# Fitting a minibinder to secondary thiamine-phosphate synthase

The binder covers a mixed surface of secondary thiamine-phosphate synthase, a eukaryotic enzyme. Strands, loops and short stretches of helix present acidic and basic side chains, small polar groups and a tryptophan. Facing them is a helical minibinder of 72 residues.

Target sequence: MSRKGSSASGIMTGKPSWAQRTVTVTAPSRGCHLITSEIVRQMPELREFKVGMANVFLKHTSASITLNENADPDVRTDMEAALNEIVPVKWHREMFTHVLEGPDDMTGHVKSSLVGASIDIPVTNGKLALGTWQGVYLCEHRDSGGFGGGHARNIVVTVQGLTNDG

Starting binder: QDYDAAQLQEIADYFIAKAQRLKDSGDDSPKNRKKRAGALARAAALLEKIKNGDFDGTLEFVEKQGQEGFKV

The predicted pose of the binder on its target:
């Protein structure tokens, strides 16, 4: 916590610290999934940081990590629909040459690069400093190739900043 | 994500307005009835969380209530 009262934060002091975990999130199906709460649950060290930066890095090439609207599921539905228009499944047959791993594999690789696999989120008072309408999406691009239980996705979460002195 | 009551009220107001807009559209299709029911359920769930002062897990609870829409 910055200099306490009701004033805004400024220069802060504390113990310079780094924390890192690899978390696993299972995407049950292709689409955009809100994963903010799962990341926070699997990264308990986050609460120790008075101020810092969290990097959220996806270790996969057929899914994406991004920030988007967190409250209305219609947004997530429309994101998936729009991504499928931007990178249409028909390119598997009509354009792509990497086609032996299912019809959503190469389209998934393209979507992964277009949306991105890594984000930075400020940390304030032990929390991700997200806006009211902002959450972390795992956008799963594959239905094919799962084992009936969805796709397990490994995400490296790194927080650097200041923790309490002791 | 930790919310305060003002943030949850802002989200509840959005879903109330969405439900009203869907009603005012005149589109009685099953898809729109389901969307309106989901919006109302989400608003009710948010208002319940505000009333109870329990802000942890709010979006997960609200999402579940919205998906169940017509559960009584």
């Amino acid at each position: 916590m910055s200099r306490k009262g009701s004033s805004a934060s400024g220069i802060m002091t504390g113990k310079p610290s780094w924390a890192q975990r690899t978390v696993t999130v299972t995407a049950p199906s292709r689409g955009c999934h809100l994963i903010t709460s799962e990341i926070v649950r699997q990264m308990p060290e986050l609460r120790e940081f008075k101020v810092g930066m969290a990097n959220v890095f996806l270790k996969h090439t057929s899914a994406s990590i991004t920030l988007n609207e967190n409250a209305d599921p219609d947004v997530r539905t429309d994101m998936e629909a729009a991504l499928n228009e931007i990178v249409p499944v028909k390119w598997h047959r009509e354009m792509f040459t990497h086609v032996l791993e299912g019809p959503d594999d190469m389209t998934g690789h393209v979507k992964s690069s277009l949306v991105g696999a890594s984000i930075d989120i400020p940390v304030t008072n032990g929390k991700l400093a997200l806006g009211t309408w902002q959450g972390v999406y795992l956008c799963e691009h594959r239905d094919s190739g799962g084992f009936g239980g969805g796709h397990a996705r490994n995400i490296v979460v790194t927080v650097q900043g200041l923790t309490n002195d002791g | 994500q930790d919310y305060d009551a003002a943030q949850l009220q802002e989200i509840a107001d959005y879903f109330i307005a969405k439900a009203q807009r869907l009603k005012d559209s005149g589109d009685d299709s099953p898809k729109n009835r389901k969307k309106r029911a989901g919006a109302l359920a989400r608003a009710a769930a948010l208002l319940e969380k505000i009333k109870n002062g329990d802000f942890d897990g709010t979006l997960e609870f609200v999402e579940k209530q919205g998906q169940e829409g017509f559960k009584v």

Every structure and binding outcome here is predicted from a model, and none is measured. Each mutant is made from the best design so far, called the parent, and compared with it.

## 1. p.Phe70Trp

Binder Phe70, in the C-terminal loop, has no steady contact with the target. Computationally, the mutant binds comparably to the parent, which stays. Tryptophan finds no lasting partner either, so its larger ring seems to go unused in this pose.

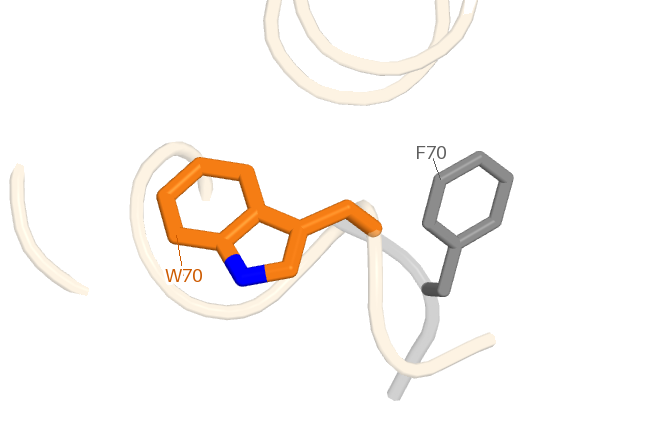
The p.Phe70Trp site has no target residue near enough to draw; close-ups show old side chains in gray, new ones in orange and target residues in blue. Only one of the repeated predictions is pictured each time, with dashes for its possible hydrogen bonds; the discussion ignores those that don't recur across predictions.

## 2. p.Gly66Ala

Gly66, in the binder's third helix, makes no persistent target contact. The variant's predicted affinity is higher, and it becomes the parent.

Ala66 packs against target Ala71, and its backbone hydrogen-bonds to target Arg76. The pose shifts, moving binder Gln1 onto target Val40, Lys127 and Leu128, while binder Asp2 loses its salt bridge to Lys127. Alanine favors helices more than glycine does, so the methyl may both steady the helix and help seat it.

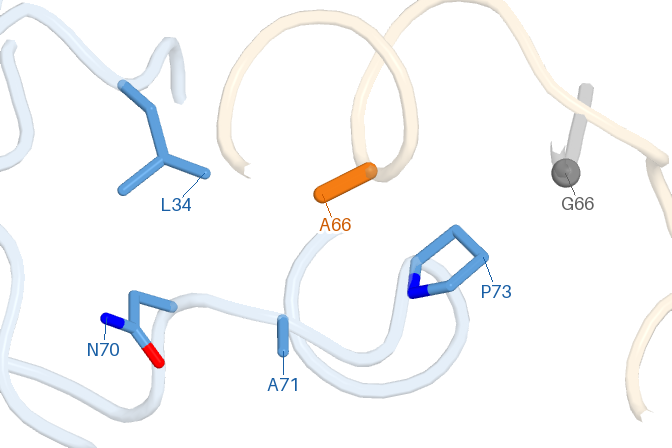
The p.Gly66Ala site with target Leu34, Asn70, Ala71 and Pro73, the old binder overlaid on the new pose.

## 3. p.Arg42Trp

Arg42, in the binder's second helix, rests against target Pro73. Modeled binding remains comparable after the substitution, so the parent is kept. Tryptophan only grazes target Ala71, suggesting that the arginine's contact with Pro73 contributes little.

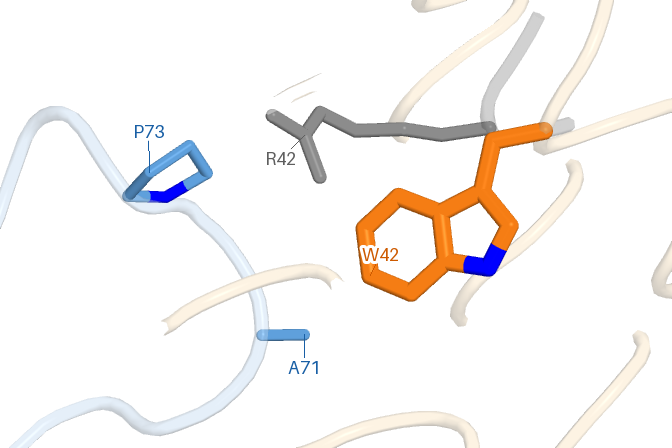
The p.Arg42Trp site with target Ala71 and Pro73.

## 4. p.Glu63Trp

In the parent's pose, binder Glu63 on the third helix packs against target Leu34 and Thr36. It also hydrogen-bonds to the side chains and backbone of target Thr36 and Ser37. The mutant is computed to bind far less favorably and is dropped.

Trp63 instead touches target Ala71 and bonds to the backbone of target Asn70. The pose shifts, and binder Gln1 loses its contacts with target Val40, Lys127 and Leu128. A bulky indole probably cannot stand in for a carboxylate that accepts hydrogen bonds from closely spaced donors.

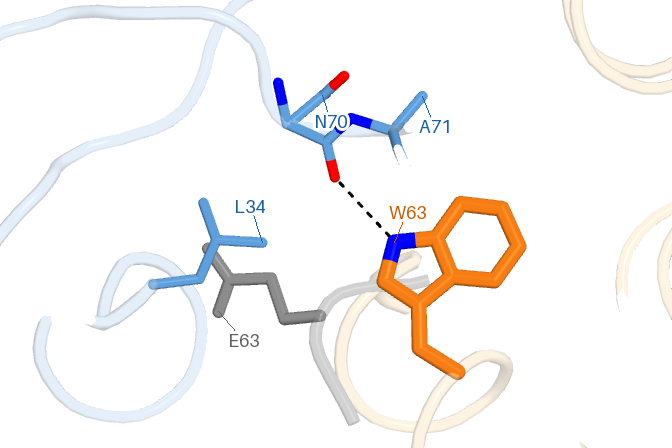
The p.Glu63Trp site with target Leu34, Asn70 and Ala71, the old binder overlaid on the new pose.

## 5. p.Tyr14His

Tyr14, in the binder's first helix, hydrogen-bonds to target Asp72 and packs against both it and target Trp133. Predicted affinity is similar for the variant, and the parent stands. Histidine reproduces these contacts, so either ring with a hydrogen-bond donor appears to serve.

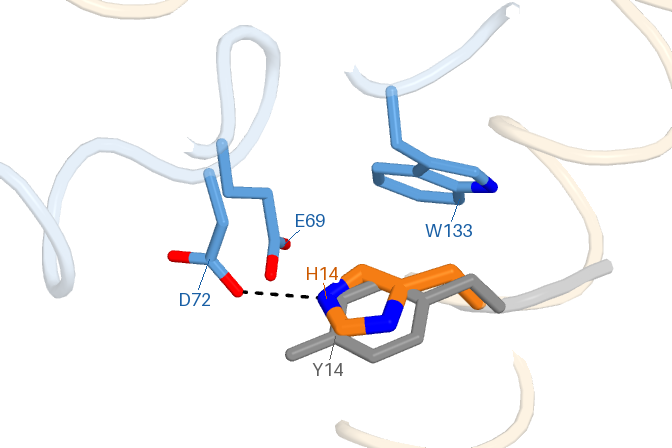
The p.Tyr14His site with target Glu69, Asp72 and Trp133.

## 6. p.Val62Leu

Binder Val62 packs against target Ala71 from the third helix. Binding is expected to stay about the same, and valine is retained. Leucine merely brushes target Asn70 and Ala71, so its extra length seems to add no useful packing.

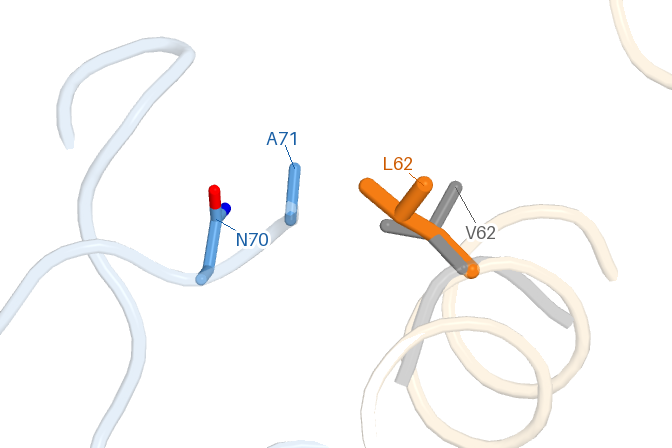
The p.Val62Leu site with target Asn70 and Ala71.

## 7. p.Gln1Asn

The binder's N-terminal Gln1 lies against target Val40, Lys127 and Leu128 and hydrogen-bonds to the Leu128 backbone. In the model, the mutant binds about as well as the parent, which is kept. Asparagine preserves all these contacts, suggesting that the amide's exact reach matters little.

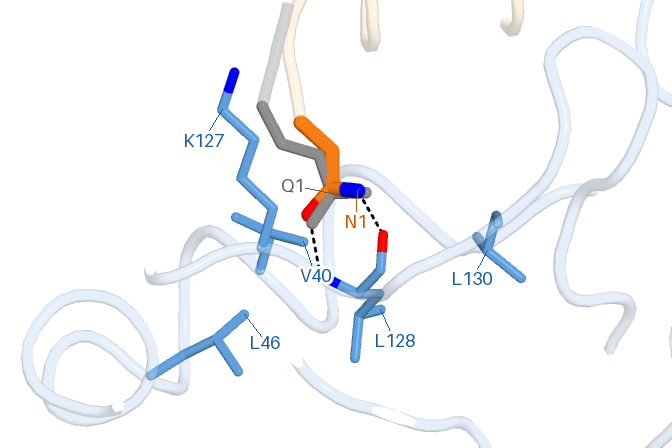
The p.Gln1Asn site with target Val40, Leu46, Lys127, Leu128 and Leu130.

## 8. p.Gln7His

Gln7, in the binder's first helix, packs against target Thr132 and hydrogen-bonds to it. This variant has lower predicted affinity and is set aside.

Histidine keeps the packing but loses the hydrogen bond, and a new bond from binder Tyr3 to the Thr132 backbone does not compensate. A rigid ring may be less able than a flexible amide to aim its polar atoms at the threonine.

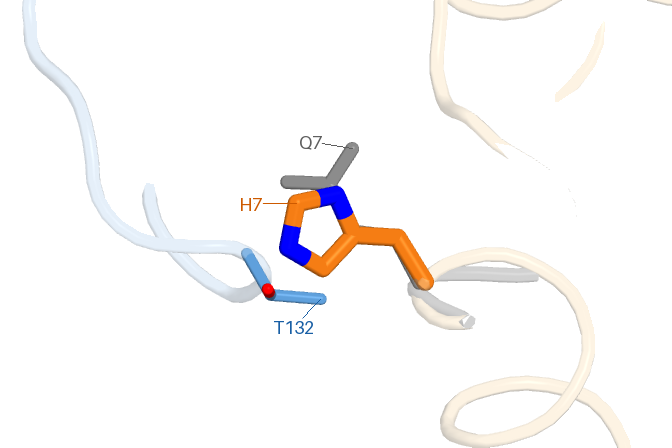
The p.Gln7His site with target Thr132.

## 9. p.Glu63Val

Binder Glu63 holds the hydrogen-bond network at target Thr36 and Ser37. Computed binding deteriorates with valine, so the parent stays.

Val63 has no steady target contact, and the pose shifts. Binder Asp2 regains its salt bridge to target Lys127, but binder Gln1 loses its packing. Short and nonpolar, valine has no side-chain atoms that could sustain the network.

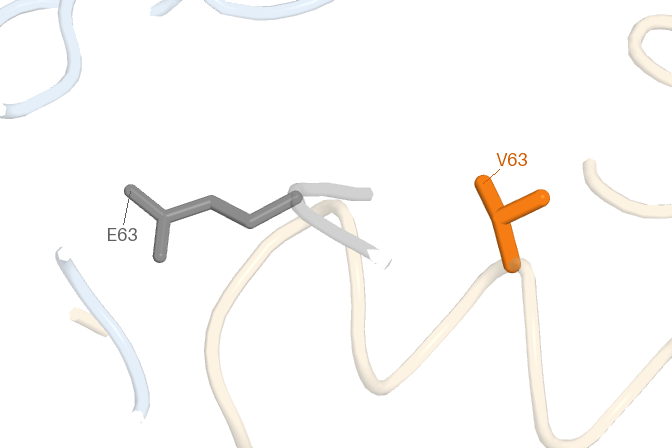
The p.Glu63Val site, the old binder overlaid on the new pose, with no target residue near enough to draw.

## 10. p.Leu59Phe

Binder Leu59, a helical turn before Glu63, packs against target Thr36 and Ser37. The mutant is predicted to bind less favorably than the parent and is discarded.

Phe59 sits against target Asn70 and Ala71 in a shifted pose, and binder Gln1 again loses contacts. The broad, flat ring probably fits the Thr36 and Ser37 surface less well than leucine does.

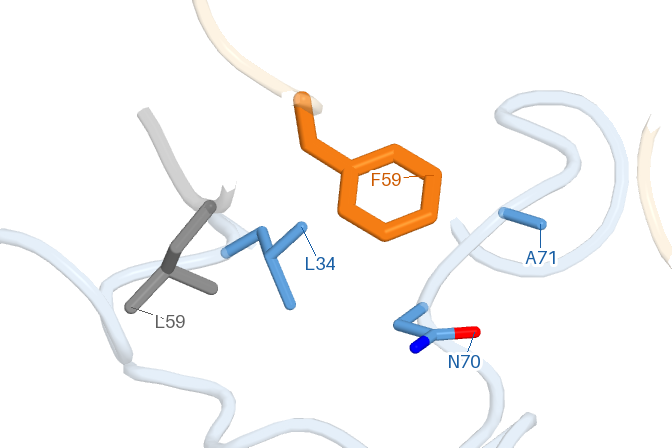
The p.Leu59Phe site with target Leu34, Asn70 and Ala71, the old binder overlaid on the new pose.

## 11. p.Glu63Ile

Besides its hydrogen bonds, binder Glu63 has packing contacts with target Leu34 and Thr36. Modeled affinity is lower with isoleucine, and glutamate stays. Ile63 makes no lasting target contact, and the pose moves much as it does with valine. More hydrocarbon is apparently no substitute for the polar network.

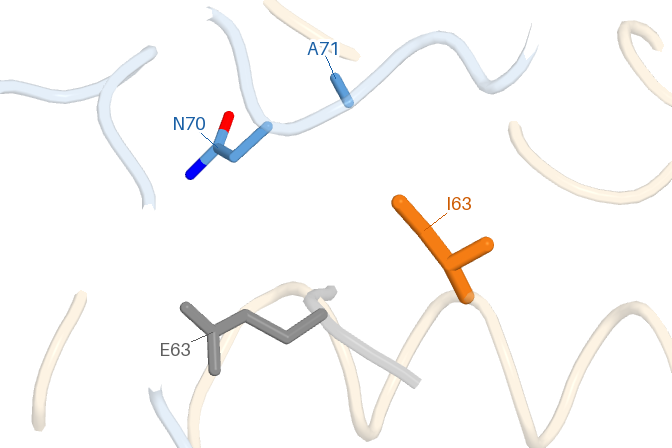
The p.Glu63Ile site with target Asn70 and Ala71, the old binder overlaid on the new pose.

## 12. p.Ile11Asn

Ile11, in the binder's first helix, packs against target Thr132 and Trp133. Predicted binding weakens after the substitution, which is not kept.

Asparagine still touches Trp133 but leaves Thr132. Binder Gln7 also loses its hydrogen bond to Thr132, and binder Val62 its contact with target Ala71. Isoleucine's nonpolar bulk likely supports neighboring contacts as well as its own.

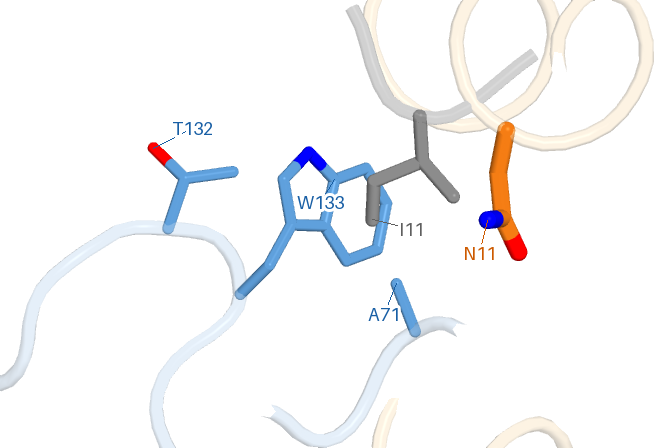
The p.Ile11Asn site with target Ala71, Thr132 and Trp133.

## 13. p.Gln7Met

Binder Gln7 meets target Thr132 with both packing and a hydrogen bond. Computationally, the methionine mutant binds less well, leaving the parent in place. Methionine is similarly long and flexible and keeps the packing, but the bond is gone. Together with the histidine result, this points to the hydrogen bond as glutamine's advantage.

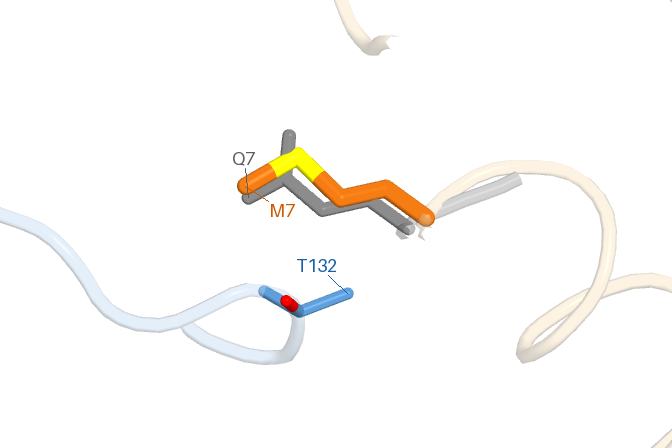
The p.Gln7Met site with target Thr132.

## 14. p.Gln67Asn

Gln67, in the binder's third helix, packs against target His33, Leu34 and Arg76 and hydrogen-bonds to the Leu34 backbone. The variant's expected affinity is higher, making it the new parent.

Asn67 keeps the His33 and Leu34 contacts and trades packing on Arg76 for a hydrogen bond from its own backbone. Binder Phe70 now reaches target Pro73. The shorter amide may let this end of the binder settle closer.

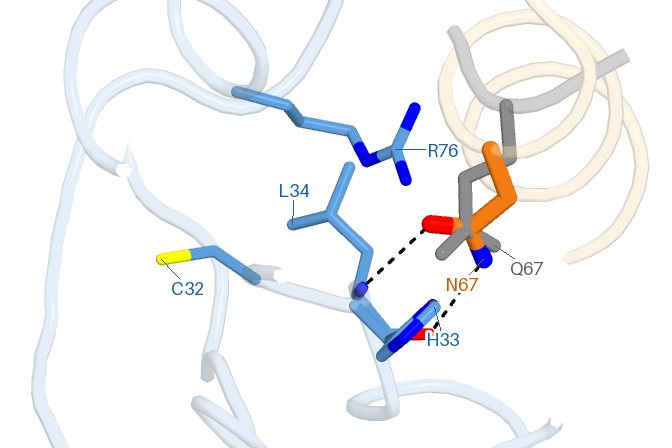
The p.Gln67Asn site with target Cys32, His33, Leu34 and Arg76.

## 15. p.Glu63Val

In the Asn67 parent, binder Glu63 still bonds to target Thr36 and Ser37. Modeled binding deteriorates sharply with valine, and the mutant is dropped. Val63 hardly reaches target Ala71, the pose shifts, and binder Gln1 is dislodged. Asn67 evidently cannot make up for the missing network.

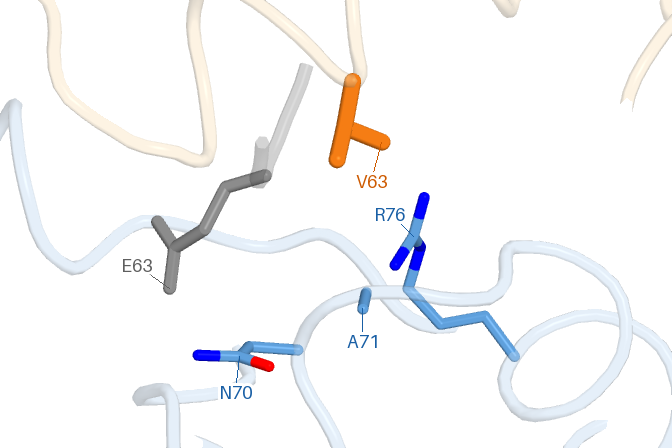
The p.Glu63Val site with target Asn70, Ala71 and Arg76, the old binder overlaid on the new pose.

## 16. p.Tyr3Trp

Tyr3, in the binder's N-terminal loop, hydrogen-bonds to target Asn70. The mutant is computed to bind less favorably, so tyrosine stays.

Trp3 bonds to the backbone of target Thr132 instead, and binder Phe70 loses contact with target Pro73. Tyrosine's hydroxyl is probably better placed than the indole nitrogen to reach the target's Asn70.

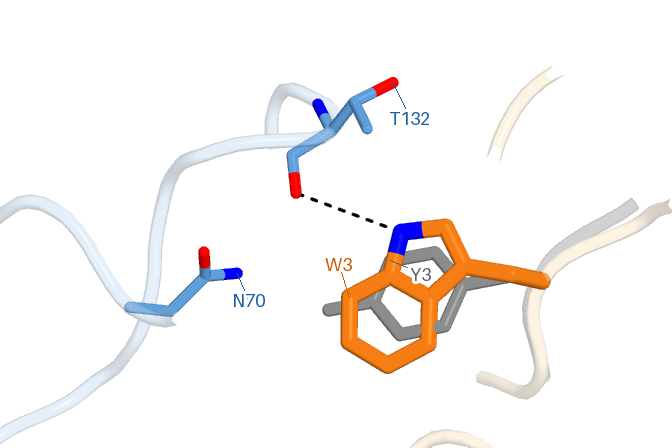
The p.Tyr3Trp site with target Asn70 and Thr132.

## 17. p.Phe70Trp

Binder Phe70 packs against target Pro73 in the current parent. Predicted affinity is higher for the tryptophan variant, which becomes the parent.

Trp70 spreads across target Asp72, Pro73 and Asp74 and hydrogen-bonds to Asp74, while binder Arg42 leaves Pro73. The indole offers more surface and an NH donor that phenylalanine lacks. The same substitution makes no predicted difference in mutant 1, so it likely pays off only once the intervening changes bring this loop within reach.

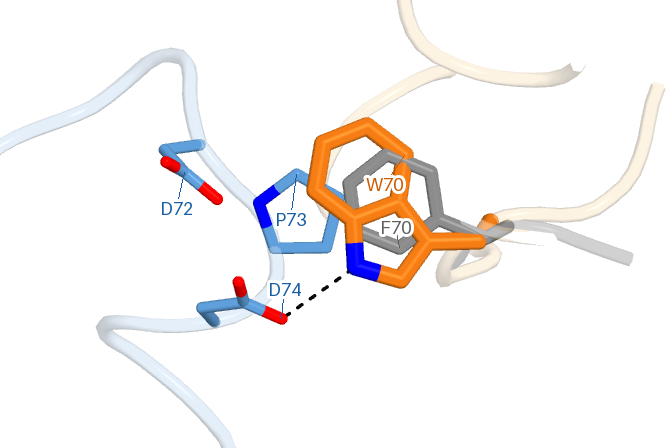
The p.Phe70Trp site with target Asp72, Pro73 and Asp74.

## 18. p.Lys35Arg

Lys35, in the binder's second helix, forms a salt bridge with target Asp74. Computed binding remains comparable, and lysine is retained. Arginine makes the same bridge, suggesting that either positive group will do.

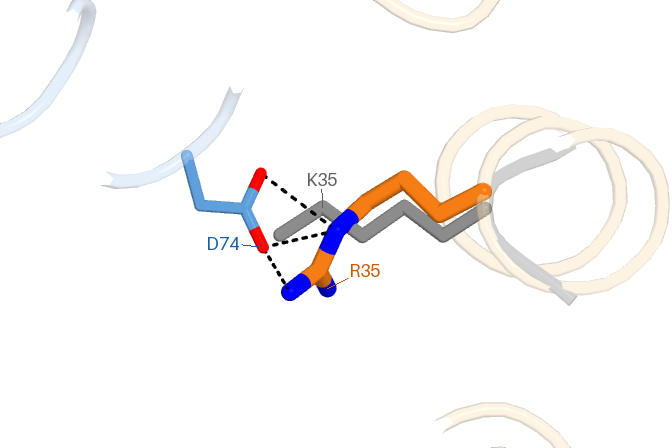
The p.Lys35Arg site with target Asp74.

## 19. p.Glu63His

Binder Glu63 continues to engage the side chains and backbone of target Thr36 and Ser37. The histidine mutant is predicted to bind less favorably and is not adopted.

His63 packs against target Leu34, Thr36 and Asn70 and hydrogen-bonds to Thr36 and Asn70. However, the backbone bonds and the link to Ser37 disappear, and binder Leu59 also leaves Ser37. Polarity alone seems insufficient to replace the carboxylate.

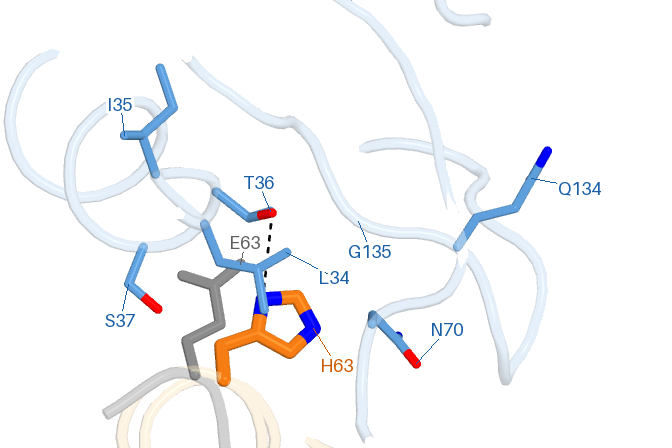
The p.Glu63His site with target Leu34, Ile35, Thr36, Ser37 and Asn70.

## The resulting design

The best design is mutant 17, which carries p.Gly66Ala/p.Gln67Asn/p.Phe70Trp. Its interface is modeled with confidence, and it is predicted to bind far better than the starting binder.

Final binder: QDYDAAQLQEIADYFIAKAQRLKDSGDDSPKNRKKRAGALARAAALLEKIKNGDFDGTLEFVEKQANEGWKV

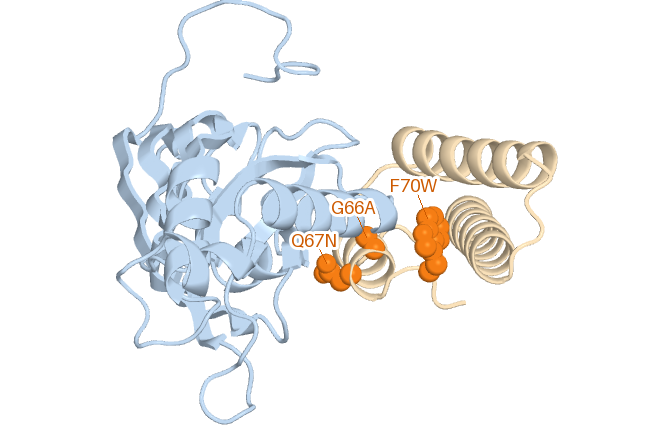
The final complex, with the target in pale blue, the binder in pale orange and the changed side chains as orange spheres.

## What this target wants

The predictions favor glutamate at binder position 63, bonded to target Thr36 and Ser37, with leucine beside it at 59. Further along, they favor alanine at 66 against target Ala71 and a short amide at 67 against target His33 and Leu34. With those in place, tryptophan at 70 covers target Pro73 and bonds to Asp74.

Toward the binder's N-terminus, they favor tyrosine at 3 for target Asn70, glutamine at 7 for target Thr132, and nonpolar isoleucine at 11 against target Thr132 and Trp133. Binder Glu10, Phe15 and Lys18 also contact the target, but are untested.

There is latitude for either amide at binder position 1, tyrosine or histidine at 14, lysine or arginine at 35, arginine or tryptophan at 42, and valine or leucine at 62. The models argue against larger rings at 3 and 59, losing the hydrogen bond at 7, a small polar residue at 11 and, above all, giving up the carboxylate at 63.